User: The target is Blue (type 1) copper domain-containing protein, from Chloroflexota.

Target sequence: MFVFKKMYAGLIAVGLLLTACGGQTAAKVENVTITLTEFGVKSSVTDFKVGIPYRFNVTNNGSIAHEIMLMPPLTEDAIGMGMDTGALDEMALAMIEADELTPGATKSFDYTFNETAPAGTLEFACHIPGHYEAGMNLPITVK

Starting binder sequence: DEEERRRRRIRREIEEILRLLIRAAEKVDPGSEEYKEMVDYIIIVDYMLENGKDLERLLRFLKSKNVQREIRRILGR

Backbone model:
């Protein structure tokens, strides 16, 4: 067991040295603009690709706080029961909480998709109580 | 006809809950978290009544145990 760890550590160290420490900052990030309103989500891109580093720039153009969560759509059963906030957090691949997206705020996060997502399996949504039910979601795809 | 009557009944139920939300907001301190919550629900209701879509979904949300418990707690019922 311990012999395998030492061998892997050596390979990892060599690989990191050959890739140079500055390589991470040279990758060009694709910017995506997301705009929140009462009660909608708009994005400059809705068809994403696996392996592309995206920067999501989220602006709240509304008059009340909103959030954004990258996650699967809720089922009709989950909508009717009022989802627990802890369960929603565990489903989210990325999020910006409402206390960071007050009216007029702009916040950013970086995200790279690691797997495909066909239509109907992934969306951006606001899950502040009542906002999702008002239709505050934007379906996306990843290929 | 039948669907239009159902939509009108749903709208009427939502409007009745809207009146309770307004009364609840009037009973609490405007600086309180309860006030912010009631006002947020009022804004959602006004929006969806004006846009006319998914009113069954809105009514189901407003009648959920969490929302109804908060309204009753504030109104003392």
């Amino acid at each position: 067991m311990f012999v395998f760890k030492k061998m892997y550590a050596g390979l990892i160290a060599v690989g990191l040295l050959l890739t140079a420490c500055g390589g991470q900052t040279a990758a060009k990030v694709e910017n995506v603009t997301i705009t929140l309103t009462e009660f909608g989500v708009k994005s400059s891109v809705t068809d994403f690709k696996v392996g592309i580093p995206y920067r999501f720039n989220v602006t709240n153009n509304g008059s009340i706080a909103h959030e954004i969560m990258l996650m699967p759509p809720l089922t009709e059963d989950a909508i009717g029961m009022g989802m627990d906030t802890g369960a929603l957090d565990e489903m989210a691949l990325a999020m910006i909480e409402a206390d960071e997206l007050t009216p007029g705020a702009t916040k950013s996060f970086d995200y790279t998709f690691n797997e495909t997502a066909p239509a109907g399996t992934l969306e951006f949504a606001c899950h502040i109580p009542g906002h999702y039910e008002a239709g505050m979601n934007l379906p996306i795809t990843v290929k | 006809d039948e669907e239009e009557r159902r939509r009108r009944r749903i709208r009427r139920e939502i409007e009745e809950i809207l009146r309770l939300l307004i009364r609840a907001a009037e009973k609490v301190d405007p600086g309180s978290e309860e006030y912010k919550e009631m006002v947020d629900y009022i804004i959602i209701v006004d929006y969806m009544l004006e846009n006319g879509k998914d009113l069954e979904r809105l009514l189901r949300f407003l009648k959920s145990k969490n929302v109804q418990r908060e309204i009753r707690r504030i109104l003392g019922r």

Reply: All structures and effects on binding described here are computed by a model, and none is an experimental measurement.

User: What does Y47V/F61D do to the binder?

Reply: It makes it a much poorer predicted binder, with no reliable placement on the target. In the starting design, Y47 on helix 2 rests against target E38 and F39, while F61 on helix 3 covers target P129, G130 and E133. Losing both rings probably removes useful surface, and aspartate may be repelled by E133.

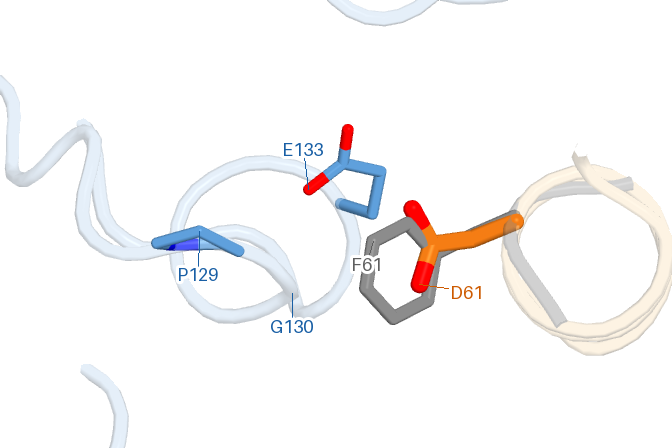
F61D laid onto the earlier pose near target P129, G130 and E133, with the old side chain gray, the new one orange and target residues blue. Throughout, dashed lines are the polar contacts of just the one model drawn; a bond that most other predictions lack is treated as absent in the text.

User: What about R57G alone?

Reply: This mutant is a far poorer predicted binder and cannot be positioned with confidence. R57, on helix 3, lies against target I79 and E133. Glycine has no side chain to offer them, and its flexibility may also loosen the helix.

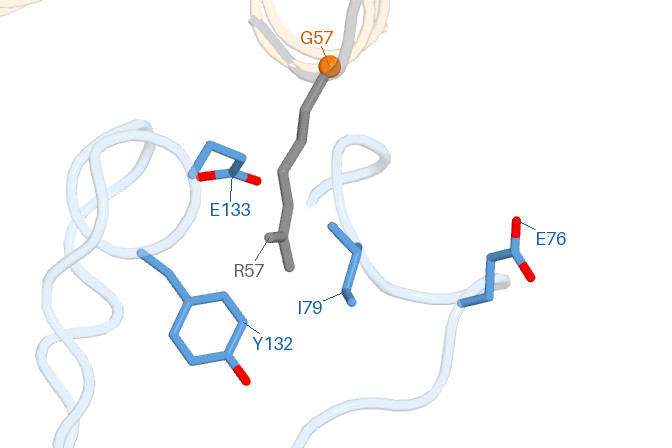
R57G with target E76, I79, Y132 and E133.

User: And I44V, on helix 2?

Reply: That gives a better predicted binder, which becomes the best design so far. Valine keeps isoleucine's contacts with target F39 and G130 but no longer reaches H131. Elsewhere, binder Y41 now meets target P129, binder I43 meets I64, and binder N66 hydrogen bonds to the backbone of G82. Removing one carbon may let the helix settle more snugly.

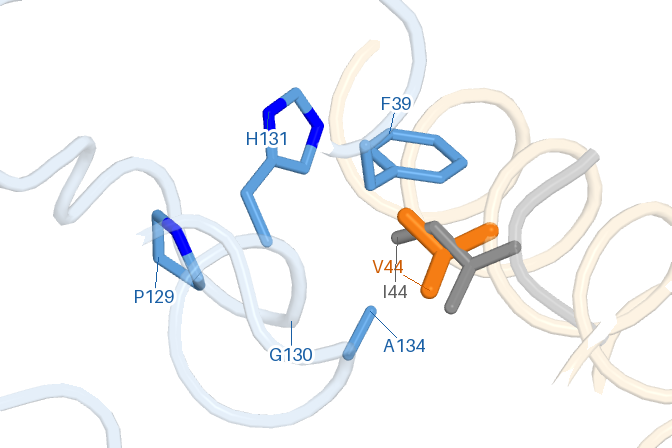
I44V with target F39, P129, G130, H131 and A134.

User: How does E37N/M48K/N66K fare on top of that?

Reply: The result is a much poorer predicted binder. Position 37 has no lasting target contact either way. K48 keeps methionine's contact with target A134 and adds a hydrogen bond to its backbone. On helix 4, however, K66 merely rests against target G82, losing asparagine's hydrogen bonds to the M81 and G82 backbone, and binder I43 leaves target I64. Those losses may outweigh the new bond.

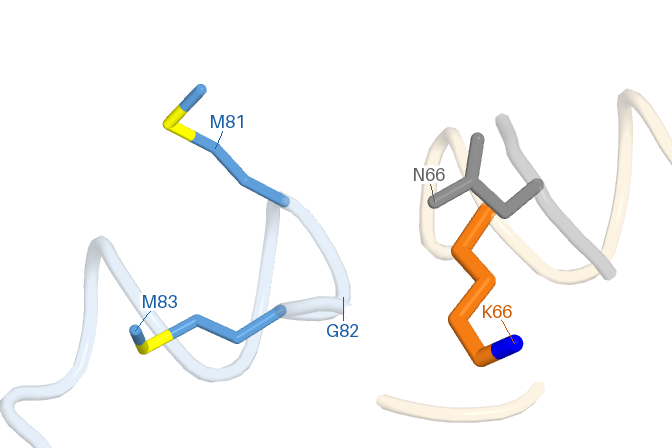
N66K with target M81, G82 and M83.

User: What happens with D54N?

Reply: It is about as good a predicted binder, so the I44V design stays. Loop residue D54 has no persistent contact, and asparagine only grazes target E133, A134 and G135. Binder Y47 also loses a hydrogen bond to the backbone of target E38. The charge at this peripheral position seems to matter little.

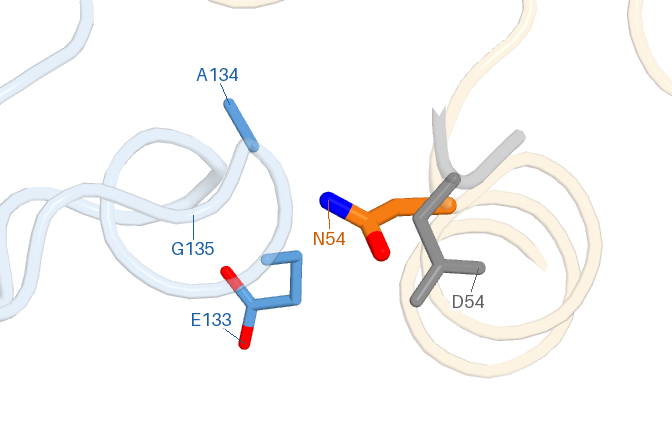
D54N with target E133, A134 and G135.

User: What about I43K/V44M/L58A?

Reply: Together they make a far poorer predicted binder, whose position is uncertain. Beforehand, I43 touches target I64, V44 sits on F39 and G130, and L58 brushes E133. Lysine brings charge to a hydrophobic contact and methionine may be too long for valine's space, though their effects cannot be separated.

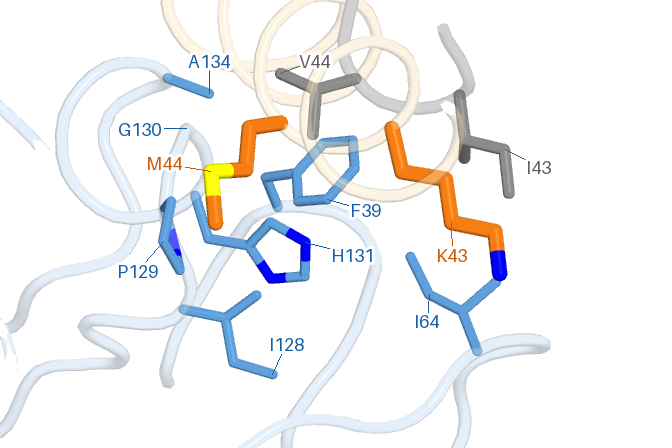
V44M and I43K laid onto the earlier pose near target F39, I64, P129, G130 and H131.

User: And V44F by itself?

Reply: Phenylalanine yields a much poorer predicted binder, with no dependable bound structure. Valine fits against target F39 and G130, where a large, rigid ring probably has too little room. Being hydrophobic is apparently not enough here.

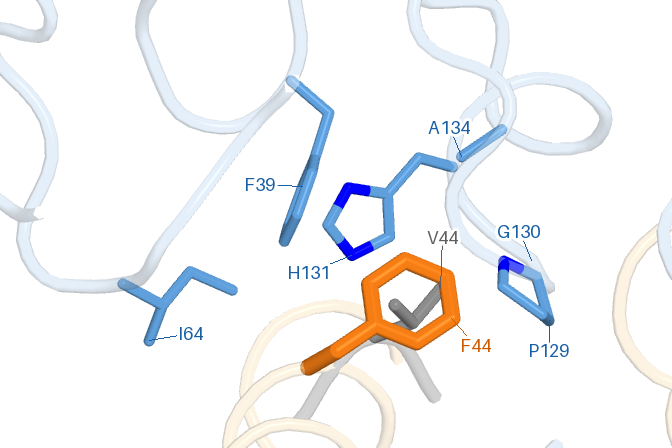
V44F with target F39, I64, P129, G130, H131 and A134.

User: What comes of V44A/M48Q/R57Y?

Reply: A far poorer predicted binder, which the model cannot place reliably. Alanine may underfill valine's spot by target F39 and G130, and glutamine makes the contact with target A134 more polar. Tyrosine replaces an arginine that, in the best design so far, forms a salt bridge with target E76 besides touching I79 and E133. Any of these could contribute.

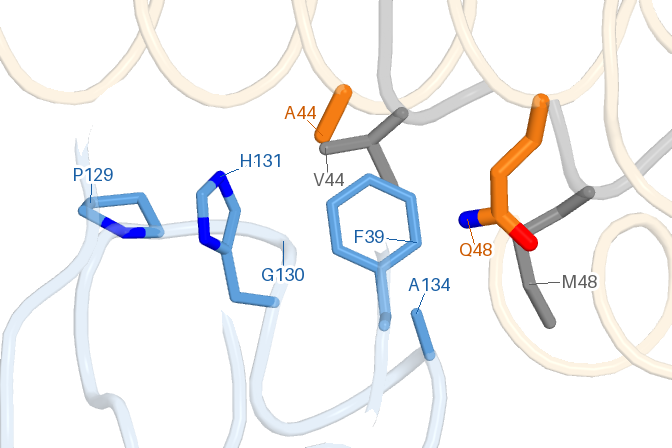
V44A and M48Q with target F39, P129, G130, H131 and A134.

User: How about Y41F/R57L?

Reply: This pair also gives a much poorer predicted binder, and its docking is unclear. Y41, on helix 2 against target P129, loses only its hydroxyl. Leucine at 57 could suit target I79, but offers nothing polar to the nearby E76 and E133. That mismatch is plausible, although neither edit appears alone.

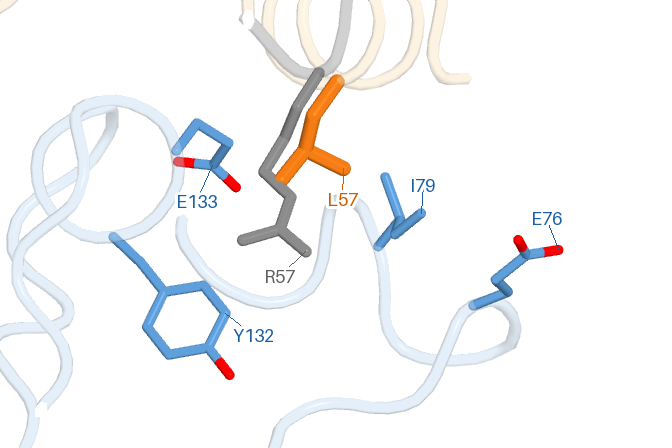
R57L with target E76, I79, Y132 and E133.

User: What does V44Y/N66D do?

Reply: The mutant is a far poorer predicted binder, lacking a trustworthy placement. Tyrosine probably crowds target F39 and G130, as phenylalanine seems to. Aspartate also lacks the side-chain hydrogen bond donor that N66 can offer the backbone of target M81 and G82.

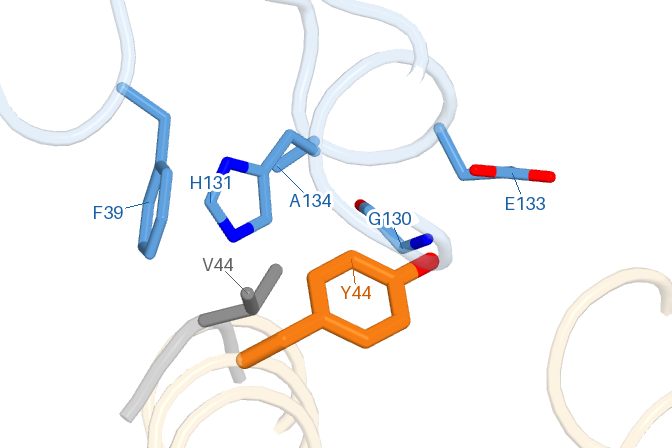
V44Y with target F39, G130, H131, E133 and A134.

User: And V44T/D54H?

Reply: They produce a much poorer predicted binder, with no settled position on the target. Threonine has nearly valine's shape but puts a hydroxyl by target F39 and G130, where burying it may be costly. D54 has no stable contact to lose, though histidine could still cause trouble of its own.

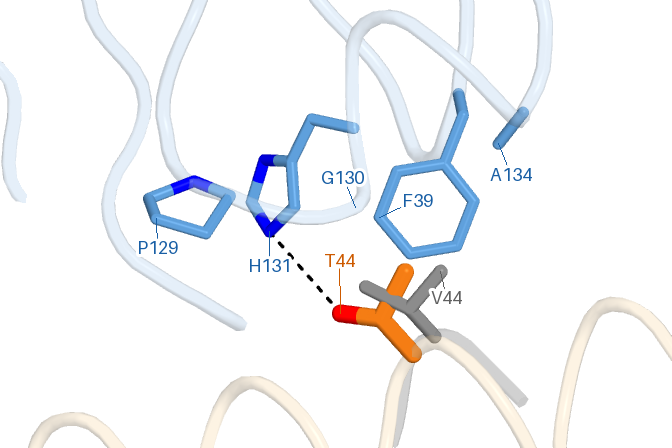
V44T with target F39, P129, G130, H131 and A134.

User: What about Y47H/L58T?

Reply: This is a better predicted binder and is now the best design so far. H47 keeps a ring against target F39 but gives up tyrosine's contact and backbone hydrogen bond with E38. T58, on helix 3, lightly touches target A134 as well as E133. Binder R60 gains a hydrogen bond to the backbone of target I79, while binder Y41 leaves P129. These mixed changes do not clearly explain the gain.

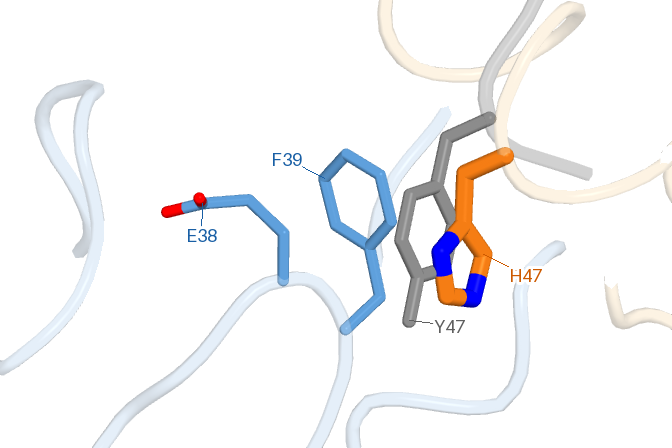
Y47H with target E38 and F39.

User: How does V44S/N66H compare with that?

Reply: It is a far poorer predicted binder, and its binding mode is unresolved. N66 now only skims target G82, so little contact is at stake there. Serine is smaller and more polar than valine, making a poor fit against target F39 and G130 the likelier cause, though it is not isolated.

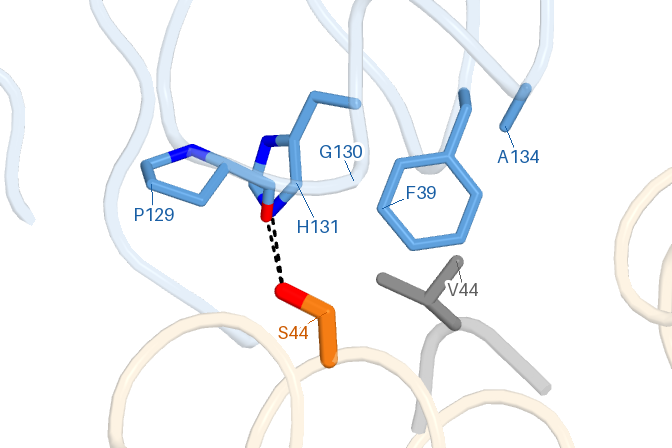
V44S with target F39, P129, G130, H131 and A134.

User: What happens with D40N/I43L/R57N?

Reply: They give a better predicted binder, which takes over as the best design so far. On helix 2, D40 has no lasting contact, whereas N40 hydrogen bonds to target H131 and the backbone of P129, plausibly because an amide can donate where a carboxylate cannot. L43 keeps target I64 but lets go of F39, and N57 still touches target I79 and E133.

Binder T58 gains a hydrogen bond to the E133 backbone, while binder positions 57 and 60 both lose their salt bridges with target E76. Those bridges therefore look dispensable in this setting, but no single edit can take the credit.

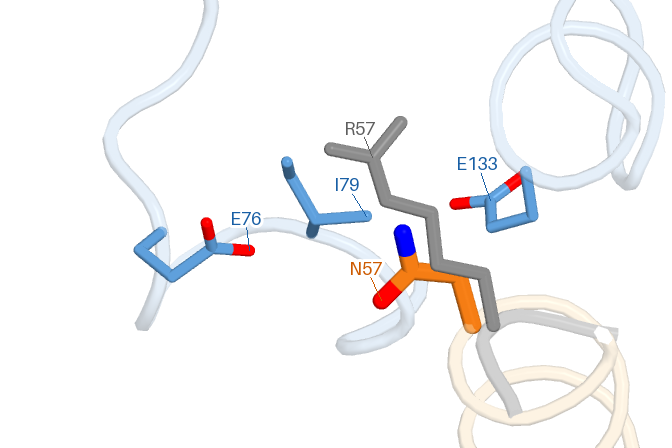
R57N with target E76, I79 and E133.

User: And T58K/R60D?

Reply: The outcome is a much poorer predicted binder. K58 only grazes target E133, losing threonine's backbone hydrogen bond. R60 lies along target I79 and G80 and hydrogen bonds to the backbone of E76 and I79, whereas the short, negative D60 holds no steady contact. Binder N57 also leaves I79 and E133, and binder M48 shifts from A134 to E133. Binder N66 gains a hydrogen bond to the target M81 backbone, but helix 3 seems to lose much of its grip.

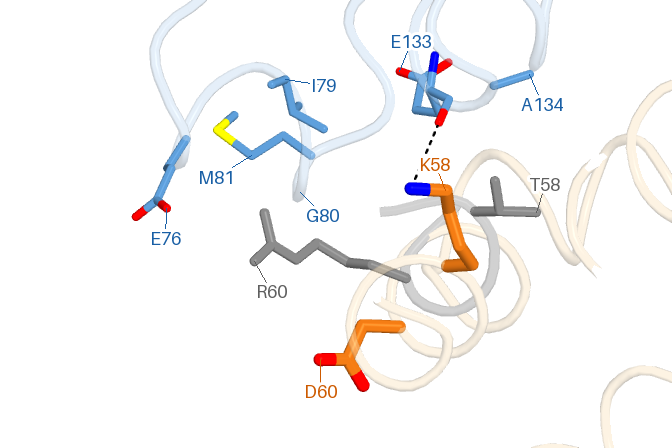
R60D and T58K with target E76, I79, G80, M81, E133 and A134.

User: What does R9E/S64N do?

Reply: It makes a poorer predicted binder. Position 9, on helix 1, stays clear of the target with either charge, and loop position 64 trades a faint touch on target G80 for one on G82. The contacts leave the decline unexplained.

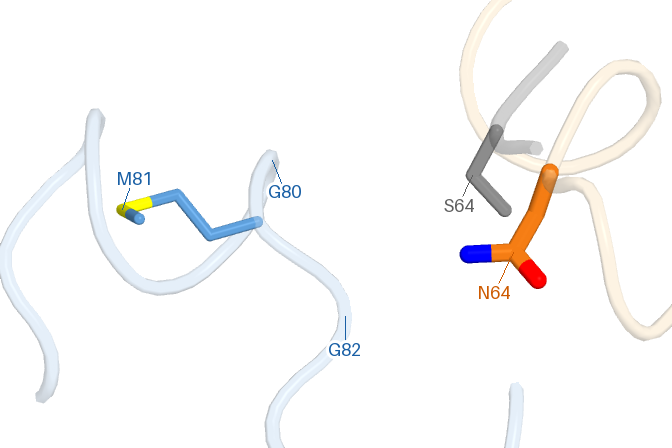
S64N with target G80, M81 and G82.

User: Which design is best overall, and what does this target want?

Reply: The best carries D40N/I43L/I44V/Y47H/R57N/L58T. It is a far better predicted binder than the start, with a confidently modelled interface.

Final sequence: DEEERRRRRIRREIEEILRLLIRAAEKVDPGSEEYKEMVNYILVVDHMLENGKDLENTLRFLKSKNVQREIRRILGR

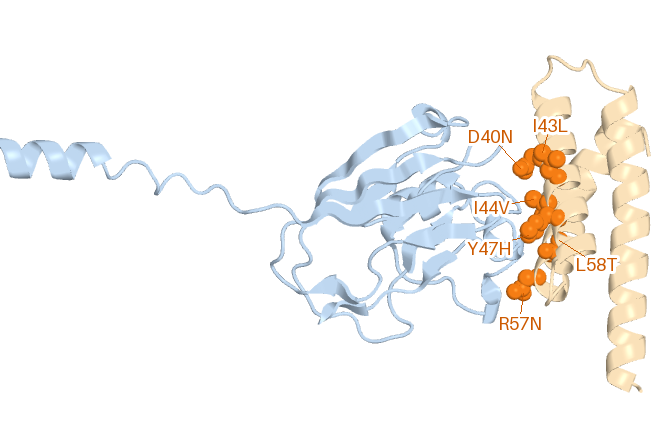
The final complex, with the target pale blue, the binder pale orange and side chains that differ from the start as orange spheres.

On binder helix 2, the predictions favor a compact, branched hydrophobic residue at 44, with valine preferred over isoleucine against target F39 and G130. Around it, the favored design has an amide at 40 for target P129 and H131, an aliphatic side chain at 43 for I64, a ring at 47 for F39 and methionine at 48 for A134.

On helix 3, they favor a polar side chain at 57, asparagine or arginine, that can lie against target I79 and E133. Threonine at 58 and arginine at 60 supply hydrogen bonds to the target backbone, and aromatic F61 covers P129, G130 and E133.

The clearest things to avoid are phenylalanine at 44 and glycine at 57. Evidence from combined edits, which is less certain, also argues against other bulky, tiny or polar residues at 44, leucine or tyrosine at 57, and acids at 60 or 61, near the target's glutamates.